# A minibinder against a putative DNA methyltransferase

Our target was a putative methylated DNA-protein cysteine methyltransferase from Gammaproteobacteria, or possibly one domain of it.

The target sequence: MNDSQKIYQVLHSIPKGRLCSYGEVAKLAGLPGKARWVGKLLSQLPADSKLPWFRVINAQGKISFPPGSESHSRQLNHLIEEGSADHQGKILWRECRWC

The starting binder, 84 residues long: SLMDELIELLKEIFKDQGGIDEDEAKDVVLSRYEAIKDMPESERAESVRDYLAIILDDYSKVSKELINRFVDAQLEYAKEKLAQ

Here is the predicted structure of the unmutated complex.
Amino acid sequence: MNDSQKIYQVLHSIPKGRLCSYGEVAKLAGLPGKARWVGKLLSQLPADSKLPWFRVINAQGKISFPPGSESHSRQLNHLIEEGSADHQGKILWRECRWC
Amino acid sequence: SLMDELIELLKEIFKDQGGIDEDEAKDVVLSRYEAIKDMPESERAESVRDYLAIILDDYSKVSKELINRFVDAQLEYAKEKLAQ
């Protein structure tokens, strides 16, 4: 299984309502220290992907995309829908961290 | 060259973000060109910023001025490549 497939397998396993950091996804995929590669792979996912890319955030418990960007809003809406962010947009990192 | 400038900007951006070697920096520049070349010009800057944000450990710790310089140079690189 190649590195991208290992990362996709970990992404698929993140439960609804839970969160991981890029580094945690890399570590679980057997690729410790490869957080940047996880970010790259997520950026390459097709628009219709069924993988839960939105459950991955940075190690500070924040969405990586710049605040106010369209990408930031799209990801945050997914997190609100799943309950990993509250209705005011606060990400519940401590409560929902899966790893 | 613009490629050389872009590589040096990435090295500075990633200095306290785990670093970036020359081959990886070149990959960022080339992959971003491929990602934005078919986008409307008005959407290209945000796309480049989003990519930097996703591959940096902490986007908020990097100088906004450095980010903007990279974005501007990347868009210029794309214009030059498309003009050839």

The target's site combined helical residues, including Y22, the stretch from R36 to Q44, E70 and S71, with loop residues such as Q60, F65 and P66. All the structures and changes in binding you will see were computed, not measured.

Each step mutated the parent, meaning the best binder so far, and only improvements were carried forward.

## Helix 3 and the target's F65

Step 1, I7V+D50T+A53P, was a large predicted regression from the parent. No reliable binding pose emerged. I7, in helix 1, had made no lasting contact, but in helix 3, D50 had rested against the target's F65 and hydrogen-bonded to its S71, while A53 met its P66. Proline may have disrupted that helix, though we cannot separate the three mutations.

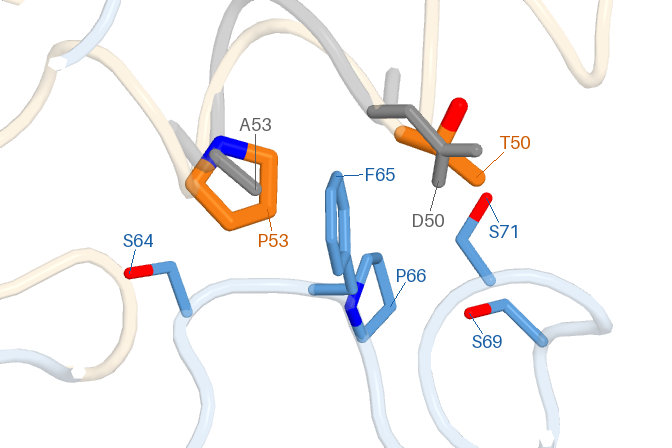
A53P+D50T laid onto the parent's pose near the target's F65, P66 and S71, with old side chains gray, new ones orange and target residues blue. In every panel, a dashed line is a polar contact in that particular model; the text goes by what most predictions agree on, which may be fewer bonds.

In step 2, there was reason to expect that D50N made binding much weaker. Asparagine kept both of aspartate's contacts, yet the binder's E46 lost its hydrogen bond to the target's E70 backbone, and its D58 left the target's Q60. With so similar a shape, the missing charge was a plausible culprit.

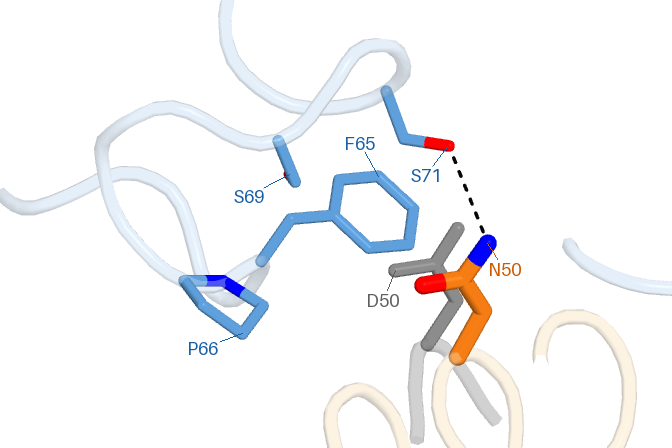
D50N beside the target's F65, P66 and S71.

The bottom line on step 3, I54M, was improved predicted binding. In helix 3, isoleucine had touched the target's Y22, G39 and F65. Methionine gave up Y22, kept the others and reached L42 and S43, while the binder's A53 and I55 gained the target's F65 and K40, respectively. A flexible, unbranched side chain probably fitted this largely nonpolar patch better. M54 joined the parent.

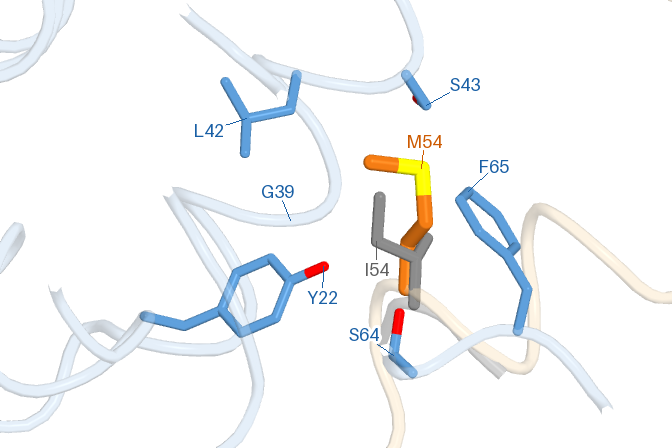
I54M among the target's Y22, G39, L42, S43 and F65.

## Helices 2 and 3 along the target's R36 to S43

Carrying E24Y+D50E+Y51S, the modelled complex in step 4 appeared far less stable than the parent. The binder could not be placed with confidence. Tyrosine could not replace the salt bridge from helix 2's E24 to the target's R36, serine removed the helix 3 ring lying against the target's K40 and S43, and D50 was lengthened. Any of these might have mattered.

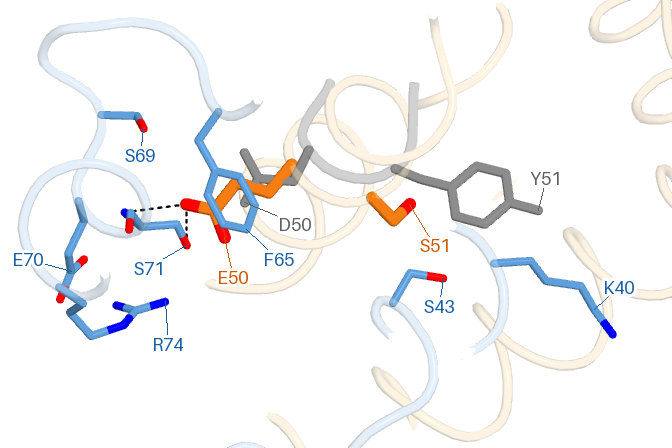
D50E+Y51S near the target's K40, S43, F65 and S71.

Step 5 checked V28F in silico, and it looked like a major downgrade. Neither side chain at this helix 2 position held on to the target, and the only gain was between the binder's I55 and the target's G39. The contacts did not explain the drop.

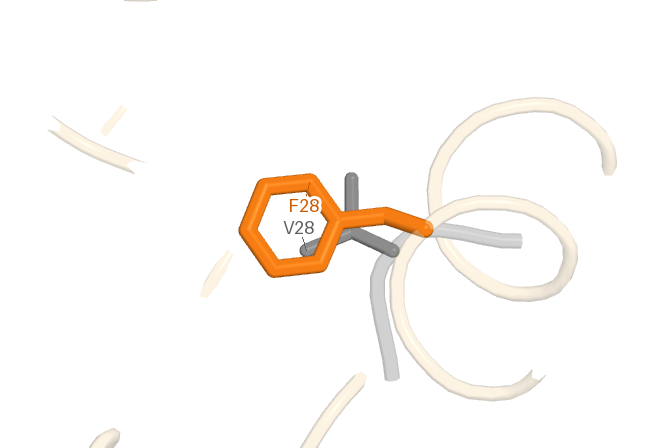
V28F, with no target residue close enough to be drawn.

Step 6, D27T, was a predicted regression. In helix 2, D27 had formed a salt bridge with the target's K40. Neutral threonine made no lasting contact, so the lost charge pair was the likely cost.

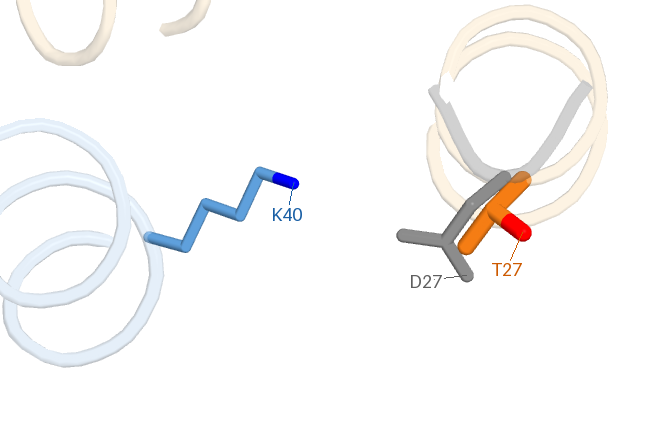
D27T opposite the target's K40.

## Helix 3 and the loop after it

In step 7, D50S was expected to make binding much weaker. No dependable pose remained. Serine can hydrogen-bond, but it is shorter than the aspartate that had reached the target's F65 and S71 and, like asparagine, it is uncharged. Both single mutations thus suggested that the carboxylate mattered.

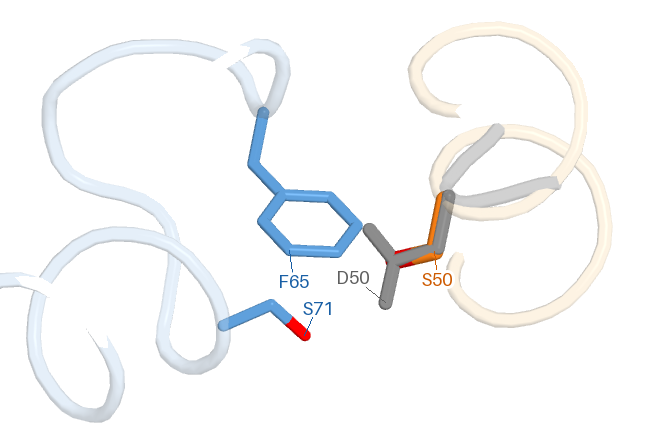
D50S laid onto the parent's pose, near the target's F65 and S71.

For step 8, Y59E, the bottom line was far poorer predicted binding. The binder's position became uncertain. Y59, in the loop after helix 3, had leaned against the target's P66. Aromatic rings pair well with proline, and a charged glutamate presumably could not supply that surface.

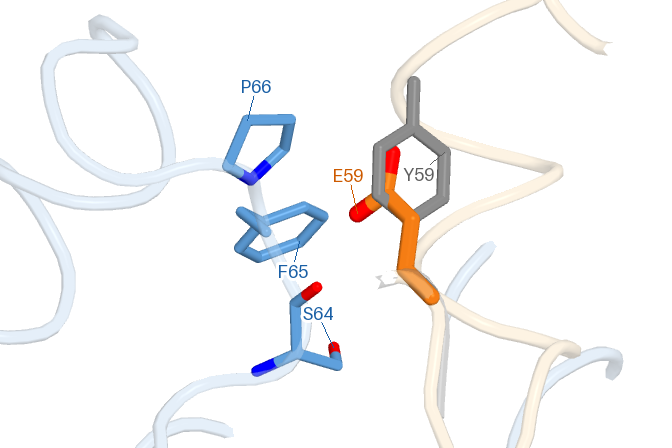
Y59E laid onto the parent's pose, near the target's S64, F65 and P66.

With E24Q+D50M+Y51D, the computed complex in step 9 appeared much less stable than the parent. Again there was no convincing pose. The binder lost the charge facing the target's R36, the hydrogen-bond partner for its S71 and the ring against its K40 and S43, leaving the blame unassigned.

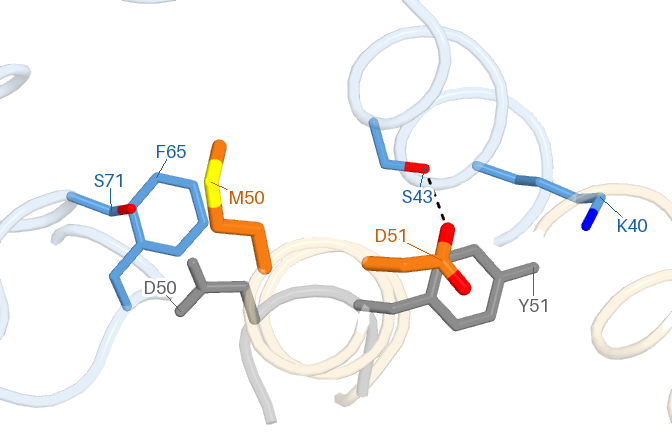
D50M+Y51D near the target's K40, S43, F65 and S71.

Checked computationally, G19N+D50E+D57G in step 10 looked like a severe downgrade. Yet loop residue 19 kept its backbone hydrogen bond to the target's R36, E50 still reached the target's F65 and S71, and loop residue 57 still only grazed its N58 and Q60. An unfavorable approach of the binder's E46 to the target's E70 even disappeared. The contacts offered no explanation, although swapping glycines in and out of loops can alter backbone preferences.

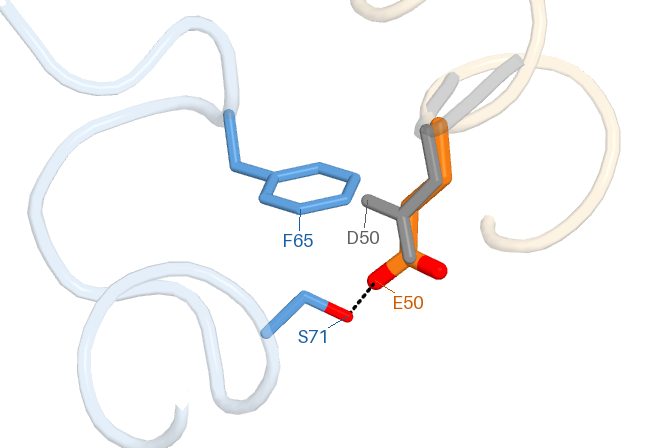
D50E beside the target's F65 and S71.

Step 11, A53S+M54E+Y59E, was a steep predicted regression. It yielded no trustworthy pose. A53 and M54, both against the target's F65, became polar, and the ring on the target's P66 was gone. Since Y59E had been so costly alone, this said little about the other two.

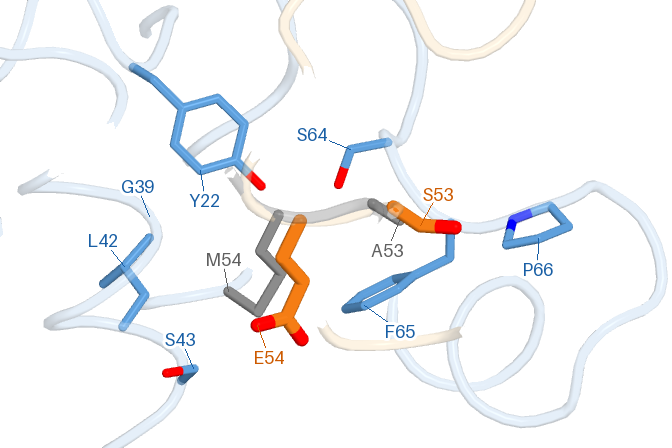
M54E+A53S laid onto the parent's pose, near the target's G39, L42, S43 and F65.

## Helix 2 and the binder's loops

In step 12, there was reason to expect that A35V made binding stronger. Neither residue at this helix 2 position had a persistent target contact. However, the binder's R32 gained a hydrogen bond to the target's S43, and its I55 met the target's G39. The larger valine may have acted indirectly, by adjusting how the helix sat. V35 was carried forward.

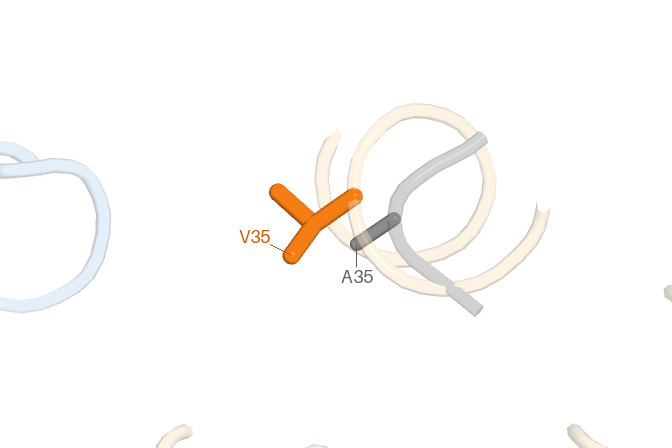
A35V, with no target residue near enough to be drawn.

The verdict on step 13, I20V+M54N+D58T, was much poorer predicted binding. The pose could not be pinned down. Loop residues I20 and D58 had only brushed the target's R36 and Q60, respectively. That made polar asparagine in methionine's nonpolar patch the natural suspect, though it was never tried alone.

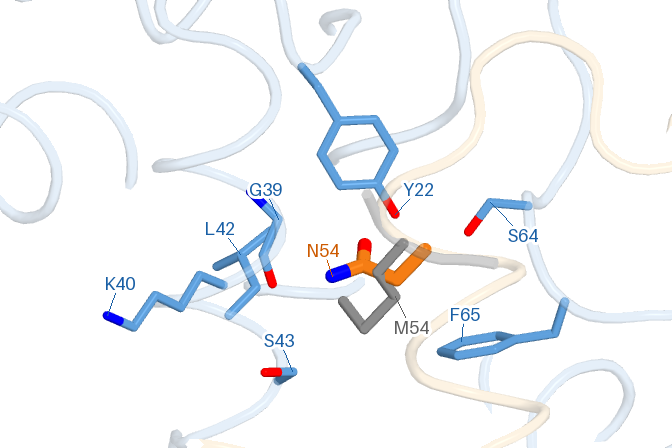
M54N laid onto the parent's pose, among the target's Y22, G39, L42, S43 and F65.

Carrying D27T, now alongside V35, the modelled complex in step 14 appeared far less stable than the parent. The salt bridge to the target's K40 vanished as before, and so did both contacts gained in step 12. The bridge may have helped hold helix 2 in position.

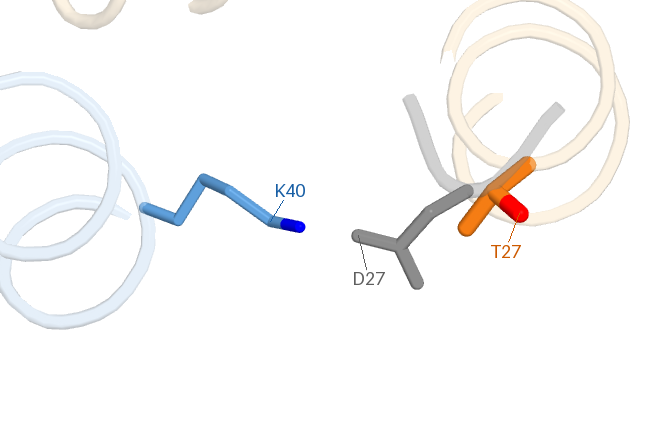
D27T near the target's K40.

Step 15 checked Q17H+R32Q+D58Y in silico, and it looked like a big downgrade. No credible pose was found. Loop residue Q17 had hydrogen-bonded through its backbone to the target's R36, R32 had bonded to the target's S43, and D58 had skimmed its Q60. Glutamine's shorter reach or tyrosine's bulk could have hurt, but neither was isolated.

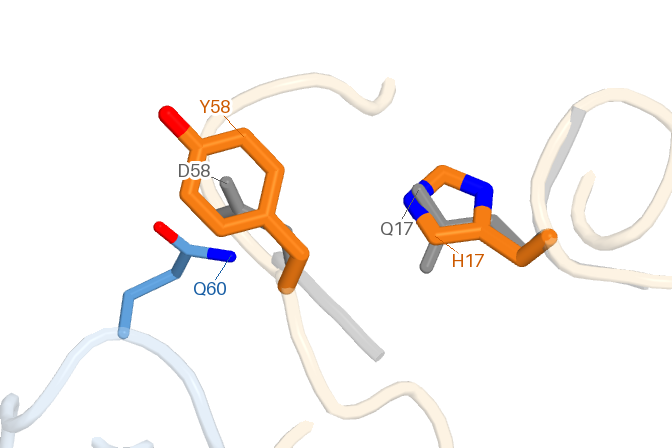
D58Y+Q17H, with the target's Q60 drawn.

## Helix 2 and the target's W37 to S43

Step 16, D27E+V28F+Y51F, was a predicted improvement on the parent. The longer E27 kept the salt bridge to the target's K40 and also touched its W37. F28 nestled against the target's R36, W37 and K40, while F51 kept K40 but let go of S43. The binder's E24 also gained packing and a hydrogen bond with the target's W37.

Remember that V28F alone had fared badly. Its new neighbors, or V35, may have let the ring reach the target, but no single mutation could take the credit. All three entered the parent.

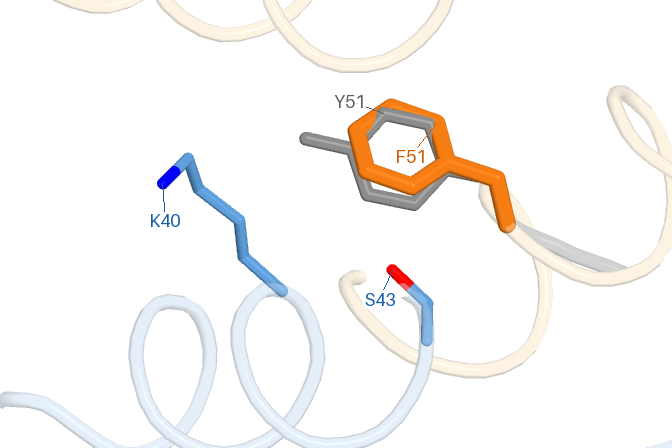
Y51F beside the target's K40 and S43.

In step 17, R32Y was expected to make binding weaker. Arginine had by then been hydrogen-bonding to both the backbone and side chain of the target's S43. Tyrosine merely rested against that residue, suggesting that packing could not replace those bonds.

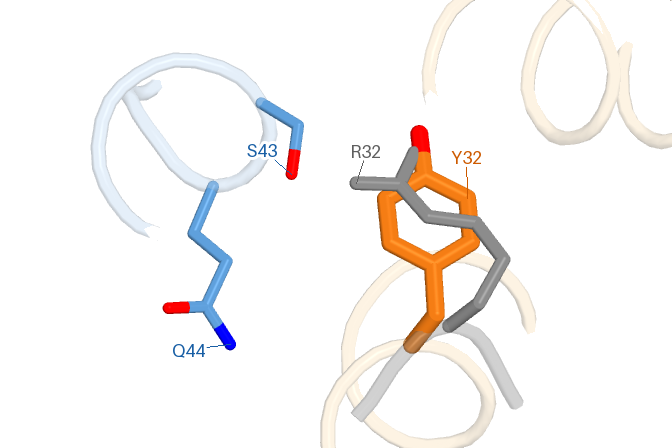
R32Y near the target's S43 and Q44.

## What the target wants

The best design came from step 16 and carried D27E+V28F+A35V+Y51F+I54M. Its interface was modelled with confidence, and its predicted binding was far better than at the start.

The final sequence: SLMDELIELLKEIFKDQGGIDEDEAKEFVLSRYEVIKDMPESERAESVRDFLAMILDDYSKVSKELINRFVDAQLEYAKEKLAQ

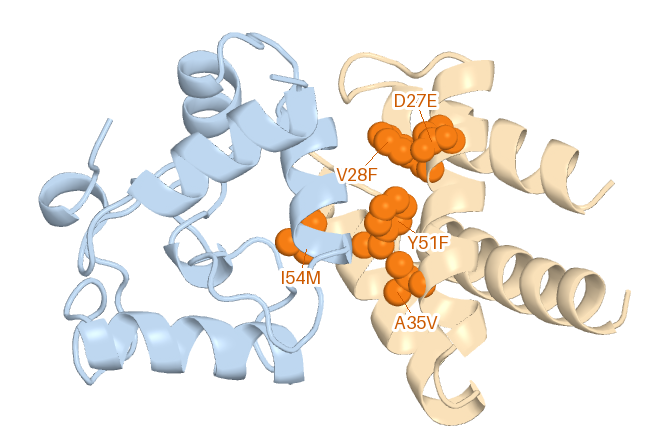
The whole final complex, with the target pale blue, the binder pale orange and side chains differing from the start as orange spheres.

So what did the predictions favor? Facing the target's R36 and K40, they favored acidic residues at binder positions 24 and 27, with phenylalanines at 28 and 51 accepted in combination with E27. The binder's F14, I55 and backbone at 17 and 19 also held the target's R36. Arginine at 32 supplied hydrogen bonds to the target's S43, and valine at 35 seemed to help indirectly.

Around the target's F65 and P66, they favored aspartate at binder position 50, flexible, nonpolar methionine at 54 and tyrosine at 59. They argued against removing the charge at 27 or 50, putting glutamate at 59 or tyrosine at 32, and adding F28 alone. Polar residues at 54 and proline at 53 also looked unwise, though these were only tried alongside other mutations.